Researcher: The target is a nucleotide pyrophosphohydrolase from unclassified Candidatus Saccharibacteria, possibly just one domain of it: MSDVTDLQKRAMLLRERYNEINDRNGYARWNGQDYTSGLVGDVGDLIKIVMAKENKRSGSDIDDKLRHELGDILWSLFVIAETYNINLEQAFYQTMQELEQRLAA

The starting binder is a 124-residue nanobody: QVQLQESGGGLVQAGGSLKLSCTASGLTSSLKVMGWFRQIARKKREFVASIMLSIGNTNYLDSVKGRFIISRDDAKNTLYLQMNSLKPEDTAVYYCAARGRHPGTDAPEVYDYWGQGTQVTVSS

The two are predicted to dock like this:
């Protein structure tokens, strides 16, 4: 996996490209609520993909769909984190530490 | 390849209703969002409405919100636009469109597939 900082930077650059498209077309820029709503949709798609994979249903590209969907979800998480000035790597480590301490108690 | 075919356009008096349909064929399992755009002569295509195919979340142009209803029938791979309380300014060619990825926009340049369009004319 690439450096988490590089991933967050790429997510921000892509968001800026979409902001430019929205500006040119006279649309409002997507805010944190918009990206969160998109994430909910991506999670719904993930559920369907996982169900198809677990049932071994035919789908010539089910593994490709799973890879793309996980990428979209990760991108959305980085964009949301950047929107609210959250260091996502630090948040993940802090959450893991809290959960591990709870289990050790 | 995804192919989209619209139907249901026509001439209607102000205050009337129309229901547009769009049938999708081909590799439709790759689609995440379908939507409707419209084009008034010599202007850019304008977003009208979209629906996320997985969970049914919808988005609408402010000027049509409350009058237009987007919906779909997954079994028939068909997208609908119920247009109520039509106004002369709704007169346009209406296009069905679809895309497979989650972008941060509903601008027309991120939609991968387009129908040929159906004319809606609202007379005063």
């Amino acid at each position: 996996m690439s450096d988490v900082t590089d991933l967050q930077k790429r997510a921000m650059l892509l968001r800026e490209r979409y902001n430019e498209i929205n500006d040119r077309n006279g649309y409002a820029r997507w805010n944190g609520q918009d990206y969160t709503s998109g994430l909910v949709g991506d999670v719904g798609d993930l559920i369907k993909i996982v169900m198809a994979k677990e049932n071994k249903r035919s789908g010539s590209d089910i593994d490709d769909k799973l890879r793309h969907e996980l990428g979209d979800i990760l991108w959305s998480l980085f964009v949301i984190a950047e929107t609210y000035n959250i260091n996502l790597e630090q948040a993940f480590y802090q959450t893991m530490q809290e959960l591990e301490q709870r289990l050790a108690a | 390849q995804v192919q989209l075919q619209e139907s249901g356009g026509g001439l209607v008096q102000a205050g009337g209703s129309l229901k547009l349909s769009c049938t999708a064929s081909g590799l439709t399992s790759s689609l995440k969002v379908m939507g409707w755009f419209r084009q008034i002569a010599r202007k850019k295509r304008e977003f009208v409405a979209s629906i996320m195919l997985s969970i049914g979340n919808t988005n609408y142009l402010d000027s049509v919100k409350g009058r237009f209803i987007i919906s779909r029938d997954d079994a028939k791979n068909t997208l609908y636009l119920q247009m109520n309380s039509l106004k002369p300014e709704d007169t346009a060619v209406y296009y069905c469109a679809a895309r497979g990825r989650h972008p941060g926009t509903d601008a027309p340049e991120v939609y991968d597939y387009w129908g040929q369009g159906t004319q809606v004319t609202v007379s005063s």

Where do they meet?

Modeller: On a largely helical surface. The structures and binding effects here are all computed, and none is measured. Numbering is sequential along each chain, without an antibody scheme.

The binder's Lys32, in CDR1, forms salt bridges with the target's Asp42, Glu69 and Asp72. CDR2 lies by the target's Val40, Gly41 and Asp45, while CDR3 reaches its Tyr18, Ile21 and Asn22. Framework Phe47 makes a backbone hydrogen bond to Tyr27 in a target loop. The starting sequence is our first working design.

Researcher: In CDR3, Thr105 rests against the target's Tyr18 and Ile21 and hydrogen-bonds to Asn22. Would Thr105Asp make the binder better?

Modeller: Probably not; it looks worse. No reliable binding pose emerges, but a charge may be costly beside those hydrophobic side chains.

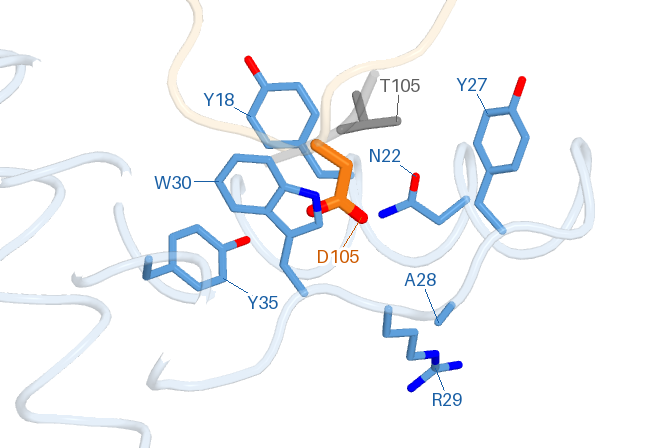
Thr105Asp laid onto the earlier pose near the target's Tyr18 and Asn22, with the old side chain gray, the new one orange and target residues blue. In every panel, a dashed line is a polar contact in that particular model; some don't hold up in repeat predictions, and the text doesn't count them.

Researcher: Next door, Gly104 makes a backbone hydrogen bond to the target's Asn22. Is Gly104Thr tolerated without loss of affinity?

Modeller: No, predicted affinity falls, and the pose is uncertain. Glycine allows backbone angles that threonine resists, which this loop may need.

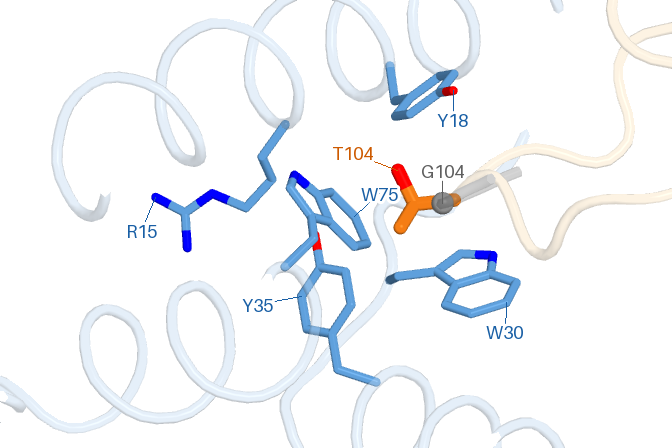
Gly104Thr with the target's Tyr18, Trp30, Tyr35 and Trp75.

Researcher: Back to Thr105, beside the target's Tyr18, Ile21 and Asn22. What is your best estimate: does Thr105Trp strengthen, weaken or preserve binding?

Modeller: Weakens it greatly, by this estimate. With no dependable pose, I can only infer that the indole is too large.

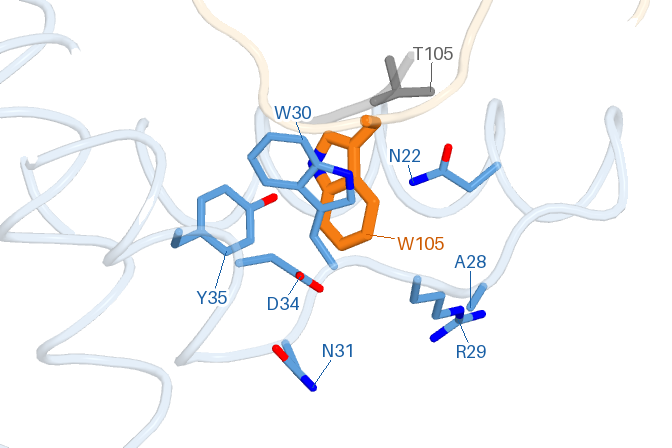
Thr105Trp laid onto the earlier pose near the target's Asn22, Trp30 and Tyr35.

Researcher: This step pairs Thr105Tyr, at that same spot, with Asn57Ser in CDR2, where asparagine grazes the target's Ser37. Would they help?

Modeller: Probably not; the pair looks far worse and has no trustworthy pose. Crowding at 105 would fit the tryptophan result, though either replacement could contribute. The starting sequence remains the working design.

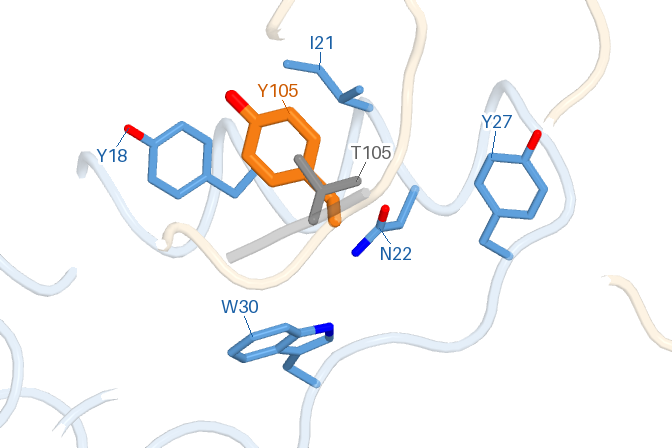
Thr105Tyr with the target's Tyr18, Ile21 and Asn22.

Researcher: Pro103 in CDR3 leans on the target's Tyr18. Is Pro103Phe tolerated?

Modeller: Yes, and predicted affinity even improves. Phenylalanine keeps the Tyr18 contact, plausibly offering it more hydrophobic surface. Elsewhere, the binder's Met52 reaches the target's Trp30 and His102 hydrogen-bonds to the target's Asp42, although a few other contacts go. Phe103 enters the working design.

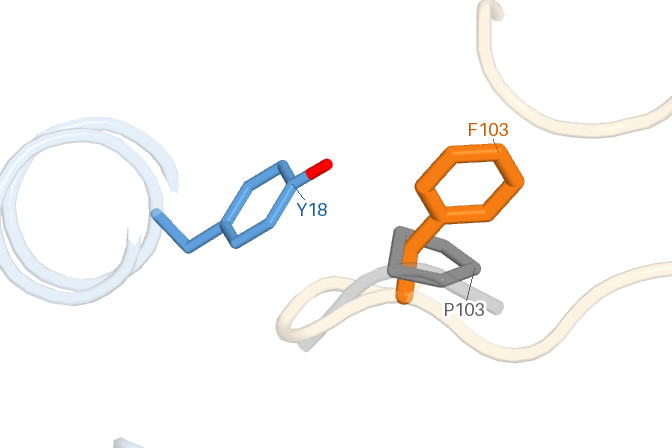
Pro103Phe with the target's Tyr18.

Researcher: Arg99 in CDR3 only brushes the target's Trp30. Does Arg99Gly strengthen, weaken or preserve binding?

Modeller: Weakens it sharply, by this estimate, leaving no credible pose. So faint a contact doesn't explain that. Arginine may support the loop's shape, which glycine would loosen.

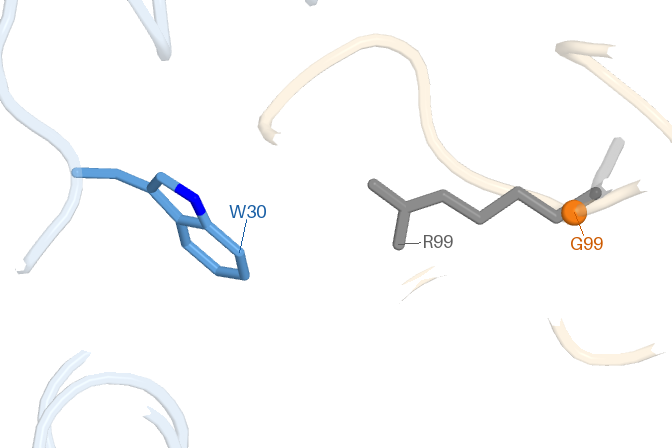
Arg99Gly with the target's Trp30.

Researcher: Ala107 in CDR3 now makes only light contact with the target's Ile21 and Tyr27. Would Ala107Gly make the binder better?

Modeller: Probably not; it looks about the same. Glycine skims those residues and Asn25, and the binder's Glu109 gains a salt bridge to the target's Arg24. The methyl group seems to matter little. Alanine stays.

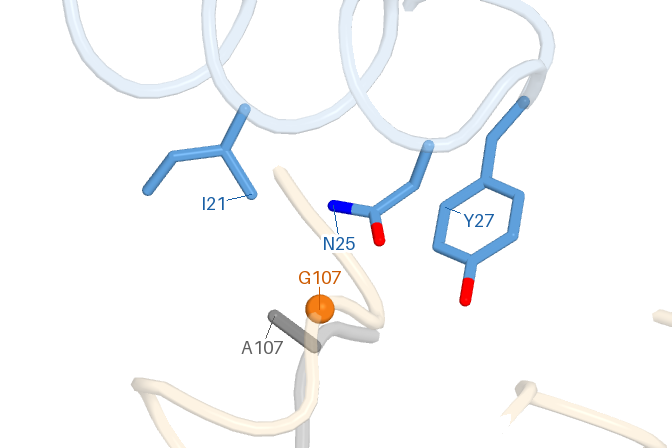
Ala107Gly with the target's Ile21, Asn25 and Tyr27.

Researcher: In CDR2, Ser54 is just within reach of the target's Gly41, and Asn57 of its Ser37. Are Ser54Thr and Asn57Tyr tolerated together?

Modeller: Yes, and affinity is expected to rise. Thr54 sits against Gly41 and hydrogen-bonds to Asp45. Tyr57 covers the target's Gln33, Asp34 and Ser37, with a hydrogen bond to Asp34. Both appear to fill gaps along the helix, though this step can't divide the credit. Both are carried forward.

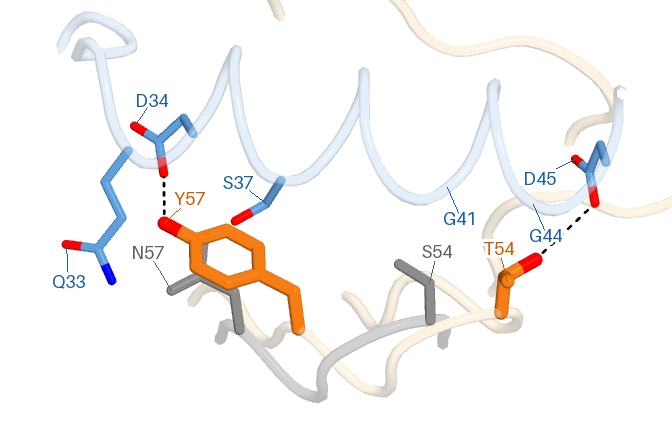
Asn57Tyr and Ser54Thr with the target's Gln33, Asp34, Ser37, Gly41 and Asp45.

Researcher: Tyr57 has those contacts, and the binder's Ile55 touches the target's Ser37 and Val40. What is your estimate for Ile55Pro with Tyr57Asp?

Modeller: Weaker binding, by this estimate. Proline keeps both of isoleucine's partners, but Asp57 retains only Ser37. Losing the ring and placing a negative charge near the target's Asp34 could explain it, as could proline straining the loop. We keep Ile55 and Tyr57.

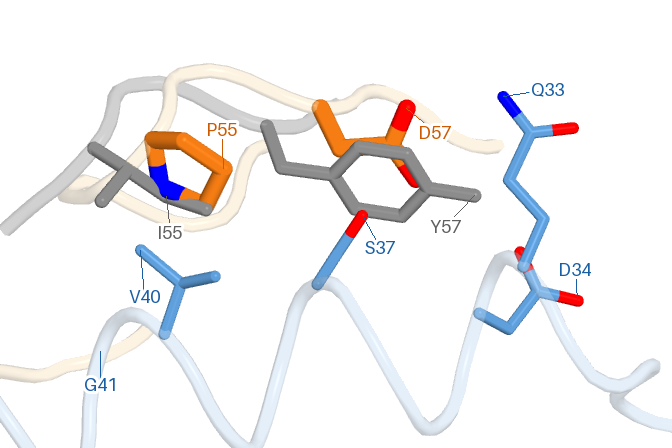
Tyr57Asp and Ile55Pro with the target's Gln33, Asp34, Ser37 and Val40.

Researcher: Gly104 still has its backbone bond to the target's Asn22. Would Gly104Thr improve the present working design?

Modeller: Probably not; it looks worse here too. Threonine keeps that bond, adds one to the target's Trp30, and nestles among Tyr18, Trp30, Tyr35 and Trp75. However, the binder's Met52, Tyr57 and His102 each lose a contact along the neighbouring target helix. Filling this space may shift the rest of the binder.

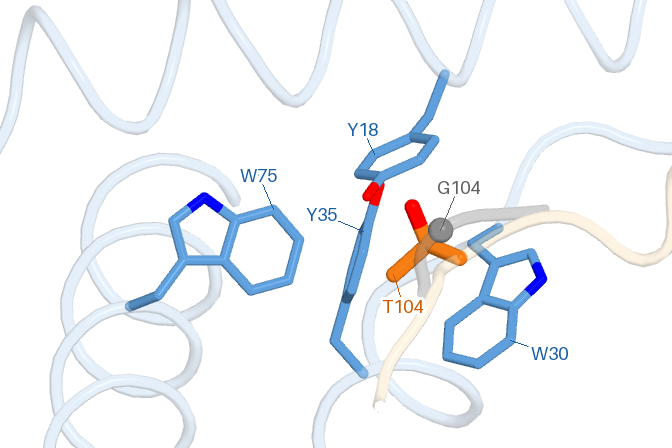
Gly104Thr with the target's Tyr18, Trp30, Tyr35 and Trp75.

Researcher: Asp106 in CDR3 sits at the fringe of the target's Asn22, Tyr27 and Trp30. Is Asp106Val tolerated?

Modeller: Yes, with predicted affinity roughly unchanged. Valine settles against Tyr27, perhaps trading weak polar contacts for a modest hydrophobic one. The working design retains aspartate.

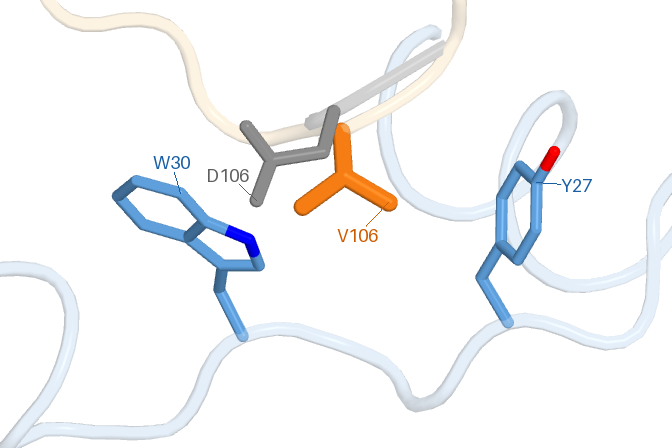
Asp106Val with the target's Tyr27 and Trp30.

Researcher: Asn59 in CDR2 hardly reaches the target's Trp30 and Asp34. Does Asn59Arg strengthen, weaken or preserve binding?

Modeller: Strengthens it, by this estimate. Arginine lies along both residues, forms a salt bridge with Asp34 and hydrogen-bonds to the backbone of the target's Ala28. Its length and positive charge seem well matched to this spot. The binder's Asp106 also gains hydrogen bonds to Asn22 and Trp30. Arg59 is adopted.

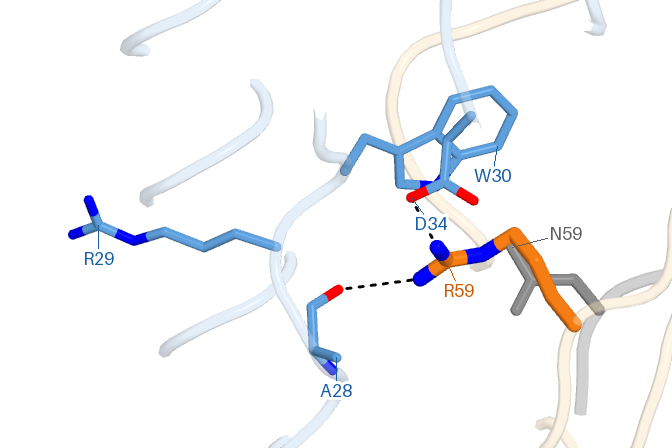
Asn59Arg with the target's Ala28, Trp30 and Asp34.

Researcher: Ile55 contacts the target's Ser37 and Val40, while Thr105 now touches Tyr18 and hydrogen-bonds to Asn22. Would Ile55Val with Thr105Asn make the binder better?

Modeller: Probably, yes. Val55 keeps only Val40, and Asn105 meets Tyr18 and Ile21. The bonds from binder positions 104 and 105 to Asn22 disappear, but Arg101 and Phe103 close in on the target's Asp72, and His102 on its Asp42. CDR3 may be seated better, with asparagine avoiding both aspartate's charge and aromatic bulk. Neither replacement can be credited alone, and both join the working design.

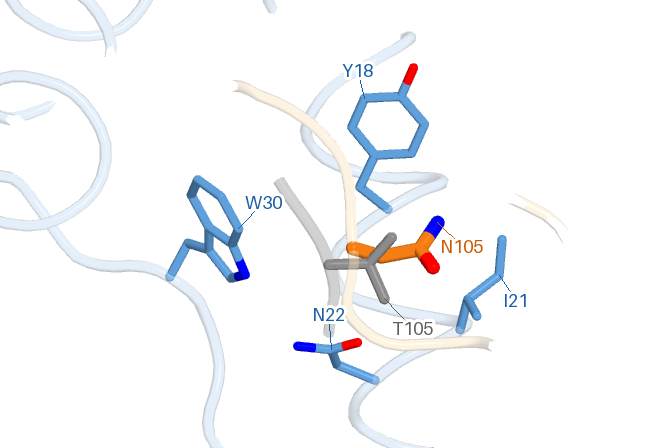
Thr105Asn with the target's Tyr18, Ile21, Asn22 and Trp30.

Researcher: Arg101 in CDR3 hydrogen-bonds to the target's His68 and forms a salt bridge with Asp72. Gly104 now just skims the target's Tyr18 and Trp30. Are Arg101Tyr and Gly104Tyr tolerated together?

Modeller: No, much of the predicted affinity is lost. Tyr101 has no lasting target contact. Tyr104 reaches the target's Tyr18, Trp30, Tyr35 and Trp75 and hydrogen-bonds to Asp42, but the binder's Phe103 loses Tyr18, and Thr54 and His102 also lose contacts. The missing salt bridge and crowding at 104 are both plausible causes. Neither replacement is kept.

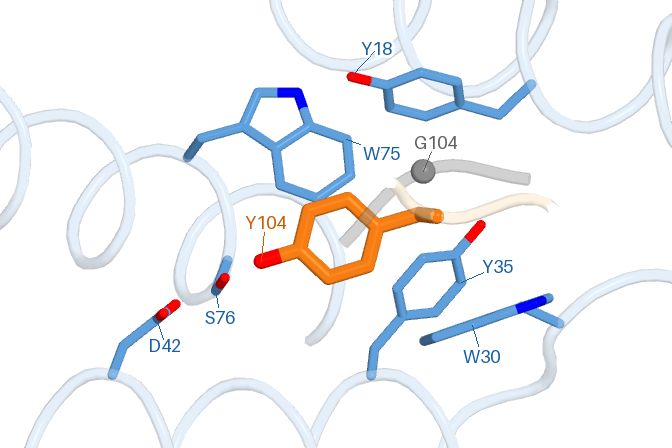
Gly104Tyr with the target's Tyr18, Trp30, Tyr35, Asp42 and Trp75.

Researcher: Phe103 lies against the target's Tyr18, Asp72 and Trp75. What is your estimate for Phe103Ile?

Modeller: Stronger binding, by this estimate. Isoleucine keeps all three partners, while the binder's His102 and Asn105 gain hydrogen bonds to the target backbone at Gly38 and Tyr18, respectively. Met52 and Asn105 each give up a packing contact. A more compact hydrophobic side chain may let the loop settle closer. Ile103 goes forward.

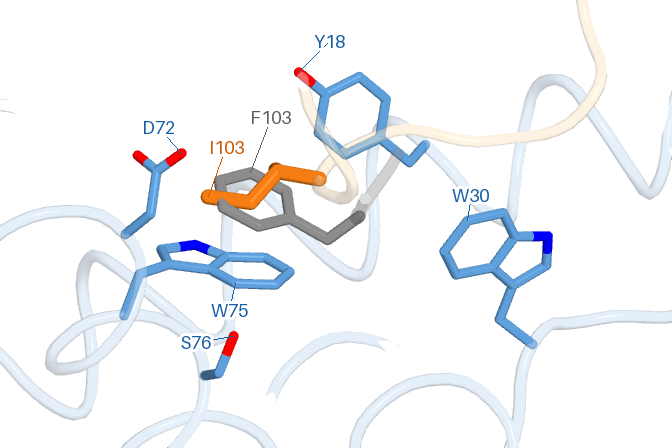
Phe103Ile with the target's Tyr18, Asp72 and Trp75.

Researcher: Tyr57 still spans the target's Gln33, Asp34 and Ser37, hydrogen-bonding to Asp34. Would Tyr57Asn make the binder better?

Modeller: Probably not; it looks worse. Asparagine hydrogen-bonds to Gln33 and Asp34 and touches Ser37, but covers less of the helix, and the two bonds CDR3 just gained vanish. As the only replacement in this step, it suggests that the ring's broad contact matters in itself. Tyrosine stays.

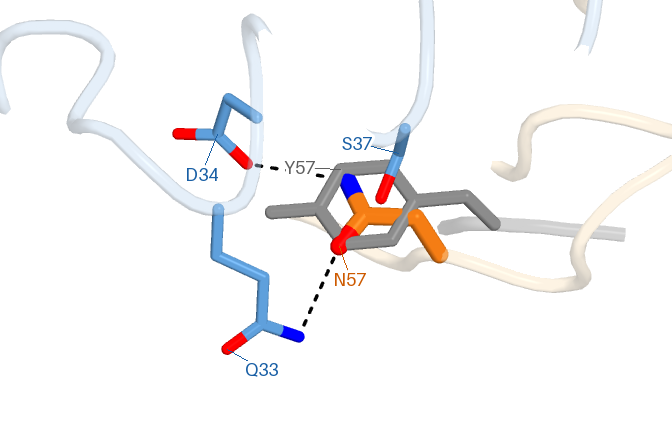
Tyr57Asn with the target's Gln33, Asp34 and Ser37.

Researcher: With Tyr57 on that same patch and Thr54 against the target's Gly41, are Thr54Ser and Tyr57Ser tolerated together?

Modeller: No, predicted affinity drops steeply. Ser54 scarcely reaches Gly41, Ser57 scarcely reaches Ser37, and the same CDR3 bonds are lost. Two such short side chains probably leave CDR2 with little grip, though their shares can't be separated.

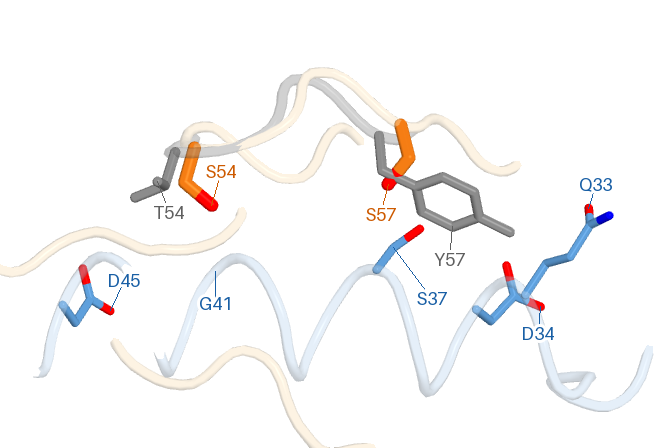
Tyr57Ser and Thr54Ser with the target's Gln33, Asp34, Ser37 and Gly41.

Researcher: Arg59 engages the target's Ala28, Trp30 and Asp34, while Arg99 still only grazes Trp30. Does Arg59Thr with Arg99Lys strengthen, weaken or preserve binding?

Modeller: Weakens it greatly, by this estimate, and the pose becomes unreliable. Threonine cannot form the Asp34 salt bridge, and lysine may not reproduce arginine's role at 99 despite sharing its charge. Either could be responsible, and both arginines remain.

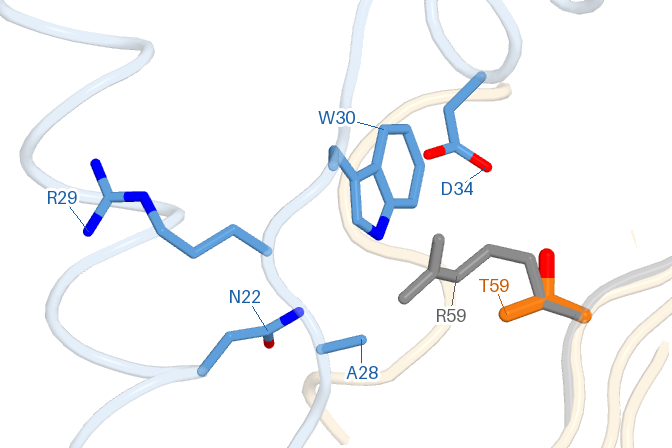
Arg59Thr laid onto the earlier pose near the target's Ala28, Trp30 and Asp34.

Researcher: Asn105 touches the target's Tyr18 and hydrogen-bonds to its backbone. Asp106 now hydrogen-bonds to the target's Asn22 and Trp30 and rests on Tyr27. Would Asn105Thr with Asp106Val make the binder better?

Modeller: Probably not; it looks far worse. Thr105 contacts Tyr18 and Ile21 and bonds to Asn22, but loses the bond to Tyr18's backbone. Val106 keeps only Tyr27. Valine made little difference when Asp106 was loosely engaged; now it removes a hydrogen-bond network, which may explain the drop, although the change at 105 could contribute.

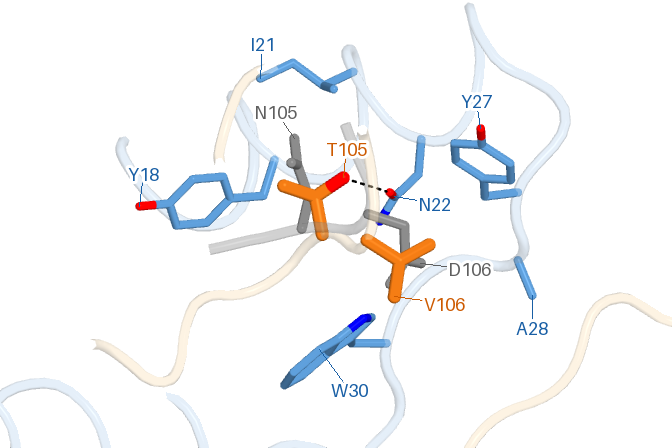
Asn105Thr and Asp106Val with the target's Tyr18, Ile21, Asn22, Tyr27 and Trp30.

Researcher: Which design is best overall?

Modeller: The working design reached with Phe103Ile. Relative to the start, it carries Ser54Thr, Ile55Val, Asn57Tyr, Asn59Arg, Pro103Ile and Thr105Asn. It is predicted to bind far better, with a confidently modelled interface. Its sequence is: QVQLQESGGGLVQAGGSLKLSCTASGLTSSLKVMGWFRQIARKKREFVASIMLTVGYTRYLDSVKGRFIISRDDAKNTLYLQMNSLKPEDTAVYYCAARGRHIGNDAPEVYDYWGQGTQVTVSS

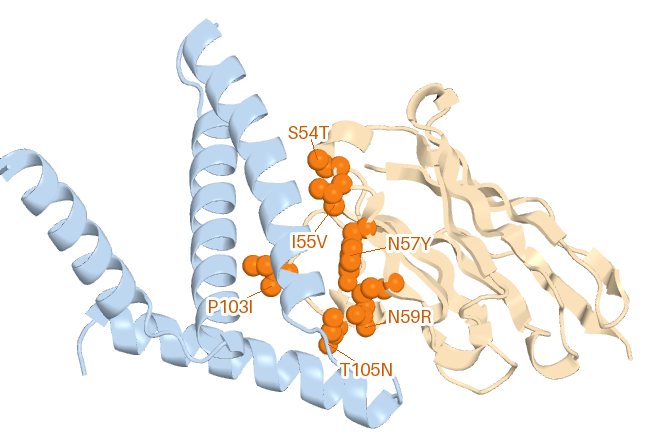
The whole final complex, with the target pale blue, the binder pale orange and side chains that differ from the start as orange spheres.

Researcher: So what does this target want from a binder?

Modeller: The predictions favor positive side chains facing its acidic residues: the binder's Lys32 against Asp42, Asp45 and Glu69, Arg59 against Asp34, and Arg101 against Asp72. Along the target helix from Gln33 to Gly41, they favor broad coverage by tyrosine at 57, accompanied by Met52, Thr54 and Val55. Framework Phe47 and Leu61 rest against the target's Tyr27.

In CDR3, they favor a compact hydrophobic residue at 103, between the target's Tyr18 and Trp75, and a small, neutral polar one at 105. His102 supplies hydrogen bonds to the target's Gly38 and Asp42, and Asp106 to its Asn22 and Trp30. Gly104 and Arg99 are best retained despite their sparse contacts.

They argue against short or acidic side chains at 57, aspartate or large aromatics at 105, and filling the space at 104, where added local contacts come with losses elsewhere.